# An antibody Fv against the helical face of Si:dkey-33c12.4

The starting design is an antibody Fv that sits mainly through its heavy chain on a largely helical surface of Si:dkey-33c12.4, a protein from Percomorphaceae. Nothing here is measured in a laboratory: the structures are predicted, and each effect is judged by a computed score.

Target sequence, possibly a single domain: VIQLDEAFVNMGNRLAASGQYEKAVKCFTEAIKFNPKEFKLFGNRSLCFERLQQYESALTDADVALSMEPNWIKGLFRKGKALCGLKRYYEASLIYKEVLRLESTKKTKV

Starting design: VH: QVKLVESGGGVVQPGRSLRLSCEASGFTFLLYLMHWVRQAPGKGLEWVAVIWQNGHHKYYADSVKGRFTISRDNSKNTVFMQMDSLRAEDTAVYYCHRPVALGSSSSDYWGQGTLVTVSS VL: DIQMTQSPSTLSASVGDRVTITCRASQSIGDDLAWYQQKAGKAPKLLIYKASNLQSGVPSRFSGSGSETDFTLTISSLQPDDVATYYCQQYNLYTSTFGQGTKVEIK

Numbering is sequential along each chain. Binder residues are marked VH or VL, and unmarked residues belong to the target.

In CDR-H1, VH L30 and L31 lie against a patch formed by L76, K79, E91, L94, I95 and E98. In CDR-H2, VH W52 rests on V64 and VH Q53 on D63. CDR-H3 makes backbone hydrogen bonds with S67 and M68, while VL D32 forms a salt bridge with K37. Each variant is made from, and compared with, the working design, meaning the best so far.

## The heavy-chain loops and the light-chain rim

The first variant combines VH L31F/S104T with VL L93E. VH L31 packs against L76, K79, I95 and E98, VH S104 hydrogen-bonds to E69 and the M68 backbone, and VL L93 only grazes K37. By the score, the variant is far inferior, and it yields no reliable binding pose. An aromatic ring or a branched threonine might crowd a close-fitting site, but the three effects cannot be separated.

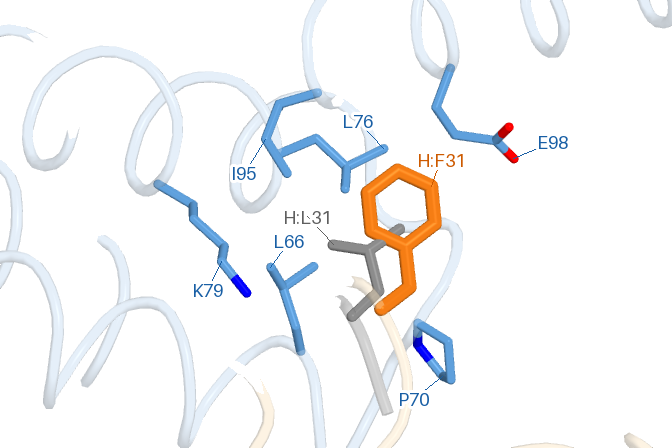
VH L31F beside L76, K79, I95 and E98, with the old side chain gray, the new one orange and target residues blue. The close-ups each come from a single predicted structure, whose polar contacts are dashed; the discussion ignores those that don't recur across predictions.

VL G30D replaces a glycine that has no stable contact with the target. The score is essentially unchanged, and the starting design is kept. The aspartate only brushes K37, apparently too loosely for its charge to help. Elsewhere, VH T28 packs against E98, and VL K50 comes near the similarly charged K37.

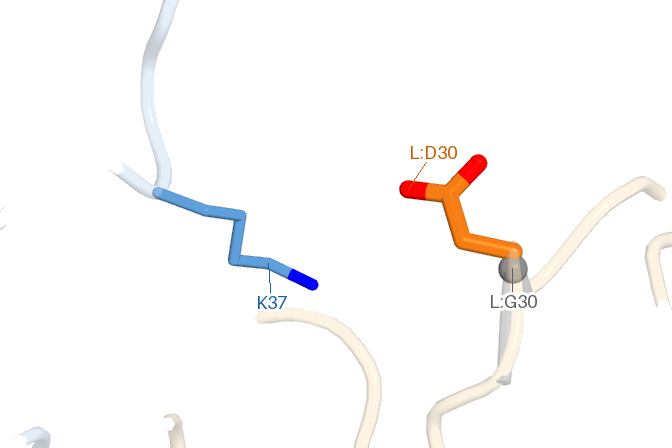
VL G30D and the target's K37.

VH L33G/N54S comes together with VL L93V. VH L33 rests on S67, VH N54 lightly touches T60 and D63, and VL L93 skims K37. This combination proves inferior. The serine packs on L59 and hydrogen-bonds to D63, K79 and, through backbone, R88, while the valine just reaches V64. However, the glycine makes no lasting contact, VH L31 leaves K79, VH L102 stops packing on S67, and VH S104 loses E69. These losses plausibly outweigh the new polar contacts.

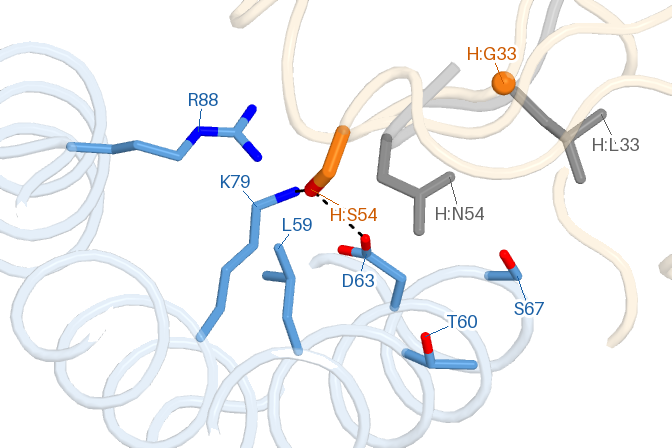
VH N54S/L33G with L59, T60, D63, S67, K79 and R88.

VH S104N alters only the serine that bonds to E69 and the M68 backbone. The score places it below the working design. Asparagine keeps none of those hydrogen bonds, and VH A101 comes away from P70, although VH Q53 gains a bond to S67 and VH N54 packs on L59. A small hydroxyl side chain seems to fit this turn better than a longer amide.

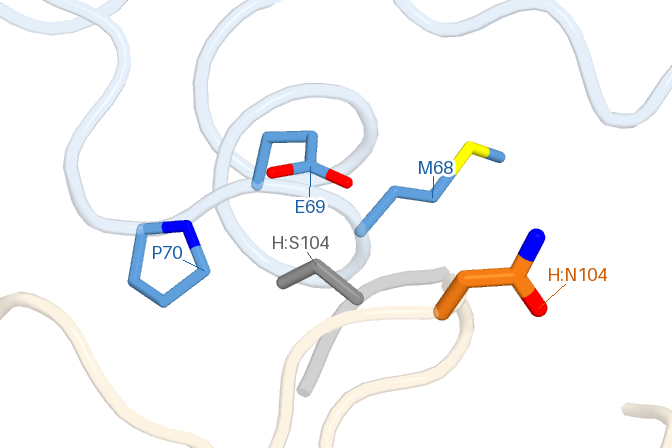
VH S104N next to M68, E69 and P70.

VH L33E exchanges the leucine lying on S67 for an acid. The result is far inferior, with no dependable pose. A likely reason is that a carboxylate here would be partly buried without a compensating positive charge.

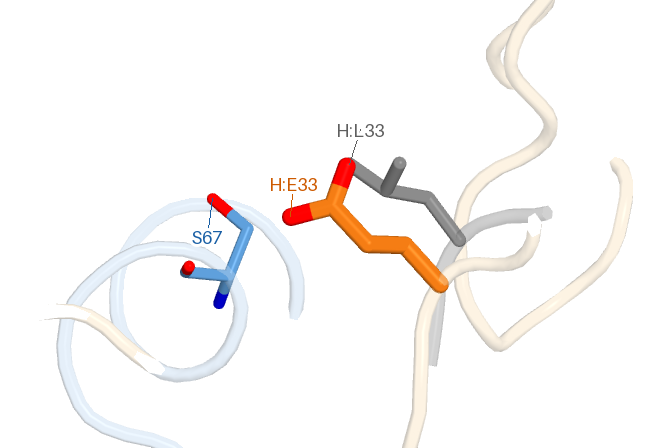
VH L33E opposite S67.

## The patch around K79 and the neighbouring loops

VH L30F enlarges a residue that packs against K79, E91, L94 and I95 and makes a backbone hydrogen bond to K79. It is inferior by the score. Phenylalanine has the same partners and keeps the bond, so the contacts do not explain the decline.

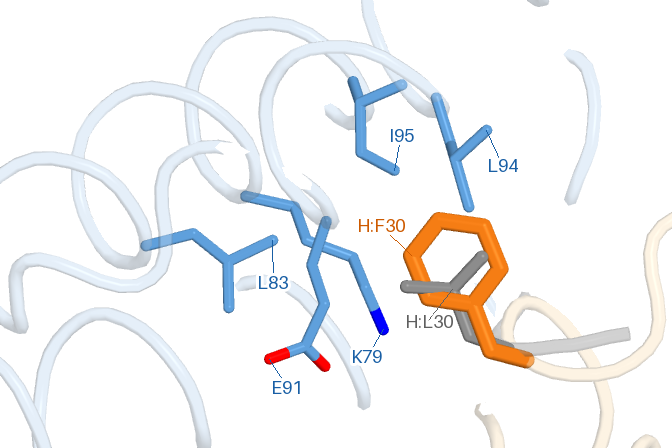
VH L30F among K79, L83, E91, L94 and I95.

VH Y32Q/S104R is paired with VL L93Y. VH Y32 lies on P70, VH S104 bonds to M68 and E69, and VL L93 is at the margin of K37. The score falls steeply, and the complex cannot be placed with confidence. Removing a ring from against the proline could contribute, as could putting a long arginine in the serine's place.

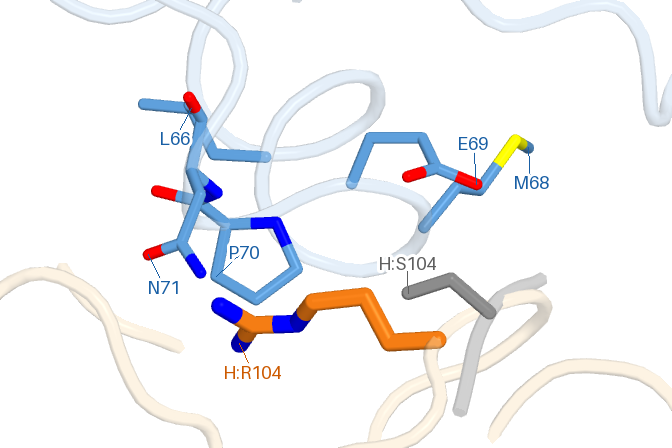
VH S104R laid onto the working design's pose, near M68, E69, P70 and N71.

VH L30I/L31V/Q53E changes both leucines on the K79 patch, along with the glutamine that packs on D63 and bonds to its backbone. This variant is far inferior and has no trustworthy pose. Side chains that branch close to the backbone may fill the patch poorly, and glutamate would bring negative charge up to D63. Neither idea is tested alone.

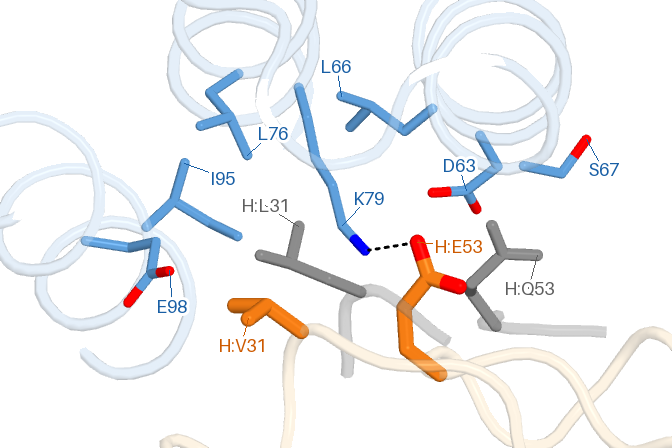
VH L31V/Q53E with D63, S67, L76, K79, I95 and E98.

VH T28G/N54T is joined by VL D32S. VH T28 hydrogen-bonds to E98, VH N54 grazes T60 and D63, and VL D32 pairs with K37. The score shows a large loss. Threonine packs on L59, but the E98 bond and the salt bridge disappear. Packing also lapses between VH L30 and K79, VH L31 and I95, and VH L102 and S67. Removing polar anchors from both edges may loosen the centre.

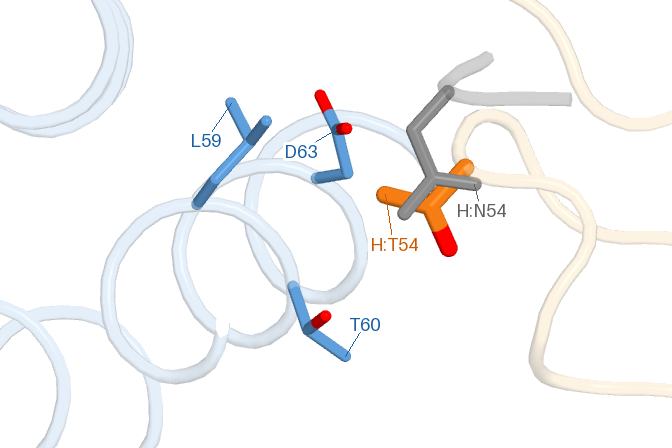
VH N54T beside L59, T60 and D63.

VH Q53Y/G103M/S104H replaces the glutamine on D63 and the glycine and serine that bond to the M68 backbone. It ranks far below the working design, and no credible pose emerges. All three side chains grow, so crowding is plausible, though its source is unclear.

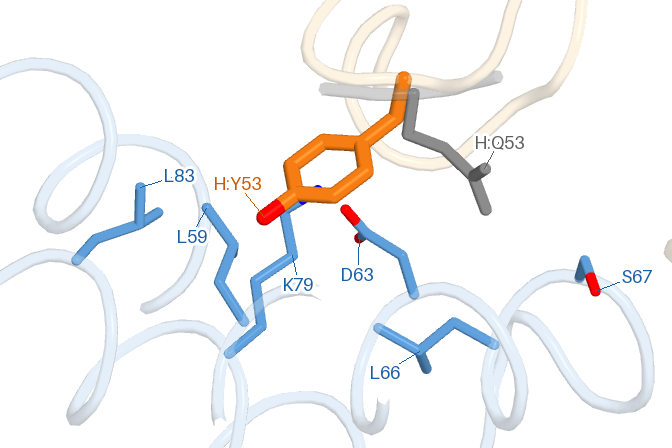
VH Q53Y overlaid on the working design's pose, with L59, D63, L66, S67 and K79.

## CDR-H1 and CDR-H2 along the L59–M68 helix

VH L33M returns to the leucine resting on S67. The variant is superior by the score and becomes the working design. Methionine itself hardly touches S67, but VH Q53 now hydrogen-bonds to it, VH N54 packs on L59, and VH H57 packs on T60. A flexible, uncharged side chain may let CDR-H2 settle against the helix without the charge of glutamate or the gap left by glycine. Two of these contacts also appear with VH S104N, however, so they do not guarantee a gain.

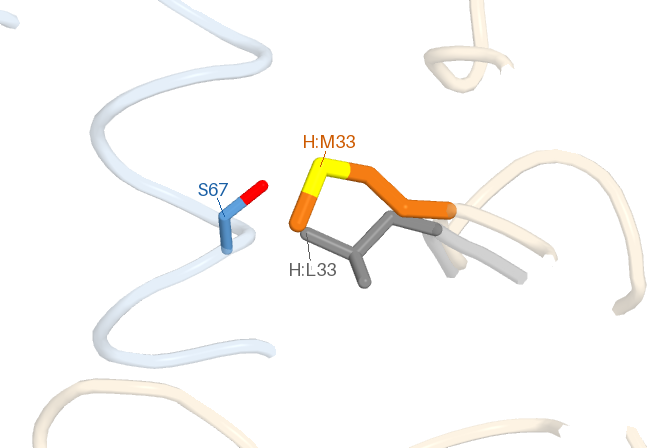
VH L33M and the target's S67.

VH L31F/W52L/S104G alters the leucine on L76 and I95, the tryptophan on V64, and the serine bonded to the M68 backbone. The outcome is far inferior, without a convincing pose. Leucine would probably cover less of V64, and glycine has no hydroxyl to offer, but either could be secondary to the added ring.

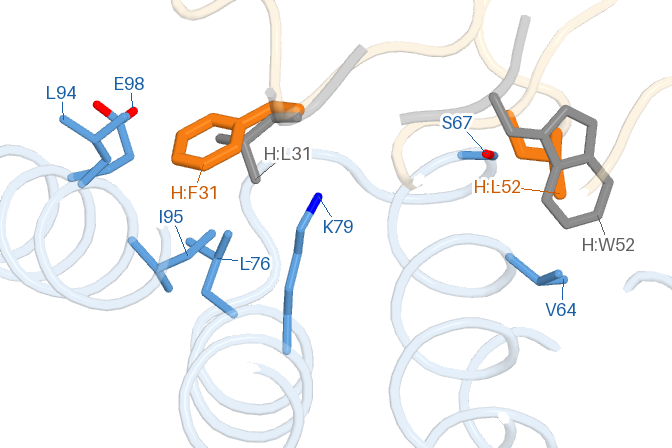
VH L31F/W52L with V64, S67, L76, K79, I95 and E98.

In VH L30M/L31F/N54R, both leucines on the K79 patch change, as does the asparagine now lying on L59. The score drops sharply, and the pose is unresolved. Every variant containing VH L31F fares this way, which suggests a poor fit for the ring, though it always comes with other substitutions. The arginine might also be repelled by K79 and R88.

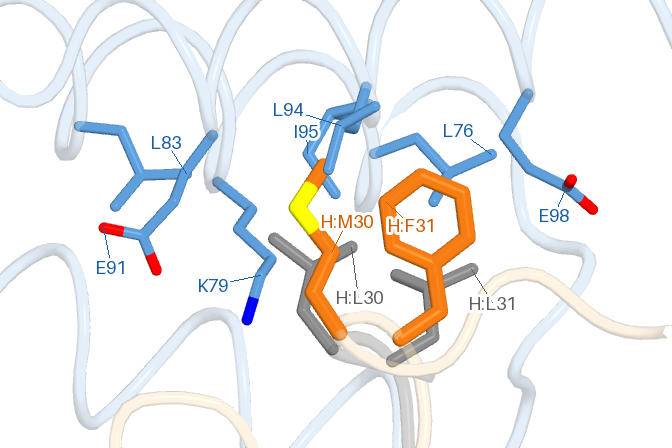
VH L31F/L30M placed on the working design's pose, among L76, K79, E91, L94, I95 and E98.

VH L30F/N54Q/G103R replaces the leucine against K79, E91, L94 and I95, the asparagine on L59, and the glycine bonded to the M68 backbone. The score finds it superior, and all three substitutions are carried forward with VH L33M. Phenylalanine now also reaches L83. Glutamine stays on L59 and hydrogen-bonds to D63 and R88, probably helped by its extra length. Arginine keeps the backbone bond and packs along M68 and K37, despite sharing the lysine's charge. VH H57 stops packing on T60, and VL K50 no longer sits close to K37. No single substitution can take the credit, particularly as VH L30F alone is inferior in the starting design.

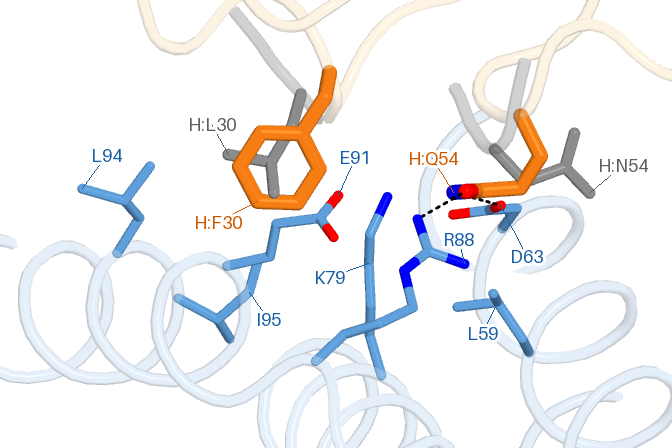
VH L30F/N54Q with L59, D63, K79, R88, E91, L94 and I95.

## CDR-H3 and the K37 edge

VH R103Y replaces the arginine that lies along K37 and M68 and bonds to the M68 backbone. By the score, it is far inferior. Tyrosine packs on the same residues, but the backbone bond is lost, VH L102 no longer packs on S67, and VL K50 again approaches K37. The rigid ring seems to displace the loop, costing more than is gained by removing a positive charge near K37.

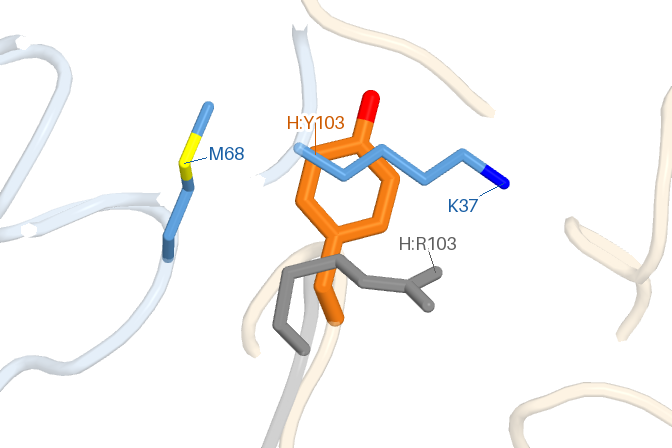
VH R103Y against K37 and M68.

VH H57L/A101E/S104R changes a histidine just touching T60, the alanine on P70, and the serine bonded to E69 and the M68 backbone. A large decline follows, and no reliable pose is found. Two long, charged residues may be hard to accommodate where small ones lie against the target's loop.

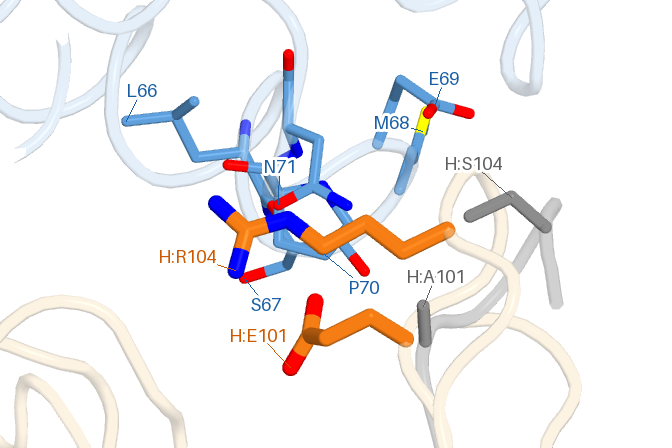
VH S104R/A101E laid onto the working design's pose, beside S67, M68, E69 and P70.

VH F30D/L102Y/R103Y alters the phenylalanine on the K79 patch, the leucine that packs on S67 and M68 and bonds to the S67 backbone, and the arginine along K37 and M68. This variant is far inferior, with its pose undetermined. VH R103Y is already damaging alone, and an aspartate would probably suit the surface of L83, L94 and I95 poorly.

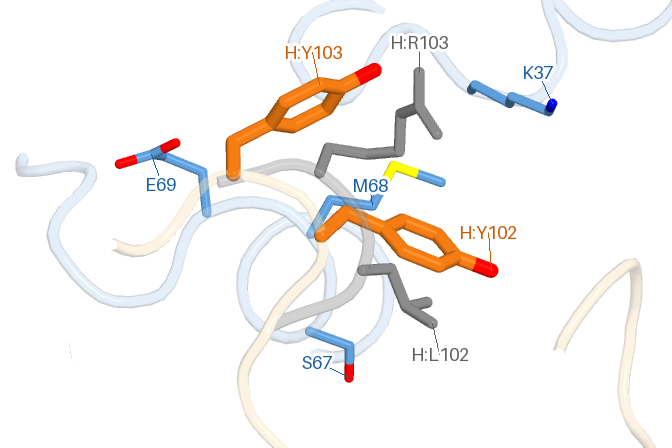
VH R103Y/L102Y overlaid on the working design's pose, near K37, S67, M68 and E69.

VH F30N/R103K is combined with VL D31E. VH F30 covers the patch from K79 to I95, VH R103 lies along K37 and M68, and VL D31 forms a salt bridge with K37 in the working design. The score puts the variant far behind. Asparagine retains the backbone bond to K79 but none of the packing, and glutamate fails to hold K37. Lysine preserves the arginine's packing and backbone bond, yet VH L102 shifts from S67 toward K37, and VH S104 loses its bond to M68. Lost nonpolar packing, the broken salt bridge and the shifted loop probably all contribute.

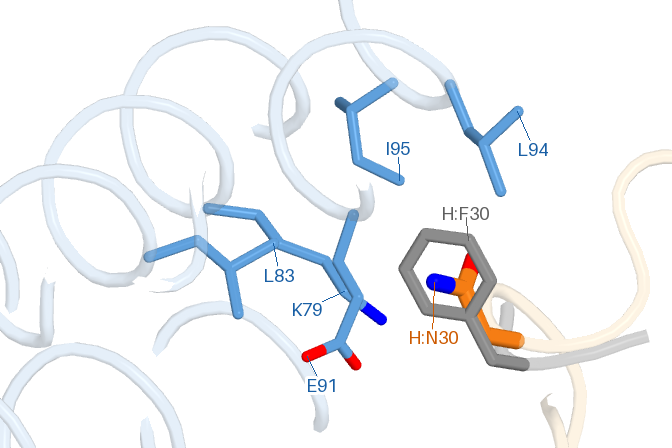
VH F30N facing K79, L83, E91, L94 and I95.

## What the target asks of a binder

The best design overall carries VH L30F/L33M/N54Q/G103R and an unchanged VL. It is far superior to the starting design by the score, and its interface is predicted with confidence.

Final design: VH: QVKLVESGGGVVQPGRSLRLSCEASGFTFFLYMMHWVRQAPGKGLEWVAVIWQQGHHKYYADSVKGRFTISRDNSKNTVFMQMDSLRAEDTAVYYCHRPVALRSSSSDYWGQGTLVTVSS VL: DIQMTQSPSTLSASVGDRVTITCRASQSIGDDLAWYQQKAGKAPKLLIYKASNLQSGVPSRFSGSGSETDFTLTISSLQPDDVATYYCQQYNLYTSTFGQGTKVEIK

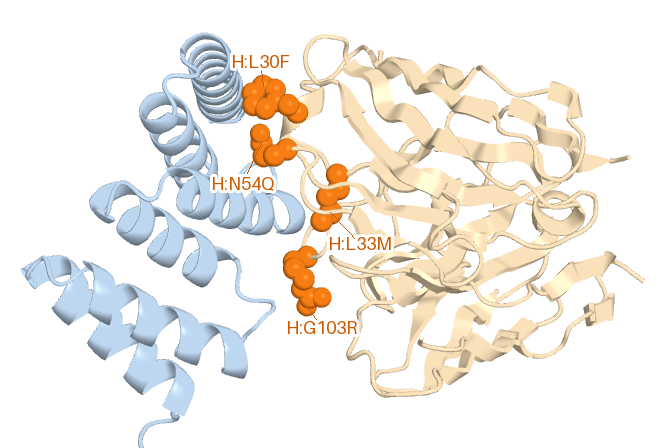
The whole final complex, with the target pale blue, the binder pale orange, and side chains that differ from the start as orange spheres.

The predictions favor nonpolar side chains on the patch around K79, L94 and I95: leucine at VH 31, and leucine or phenylalanine at VH 30, with the ring succeeding only alongside other substitutions. Along the L59–M68 helix, they favor methionine at VH 33, and the best design has tryptophan at VH 52 on V64 and glutamines at VH 53 and 54 bonding to D63, S67 and R88.

In CDR-H3, the preferred arrangement preserves hydrogen bonds to the S67 and M68 backbone, with alanine at VH 101, leucine at VH 102, flexible arginine at VH 103 and small, hydroxyl-bearing serine at VH 104. Aspartates at VL 31 and 32 answer the charge of K37.

The clearest things to avoid, each tested alone, are glutamate at VH 33, tyrosine at VH 103 and asparagine at VH 104. With less certainty, since the evidence comes from combinations, the predictions also disfavor polar residues at VH 30, phenylalanine at VH 31, other replacements for VH S104, and loss of the salt bridges to K37.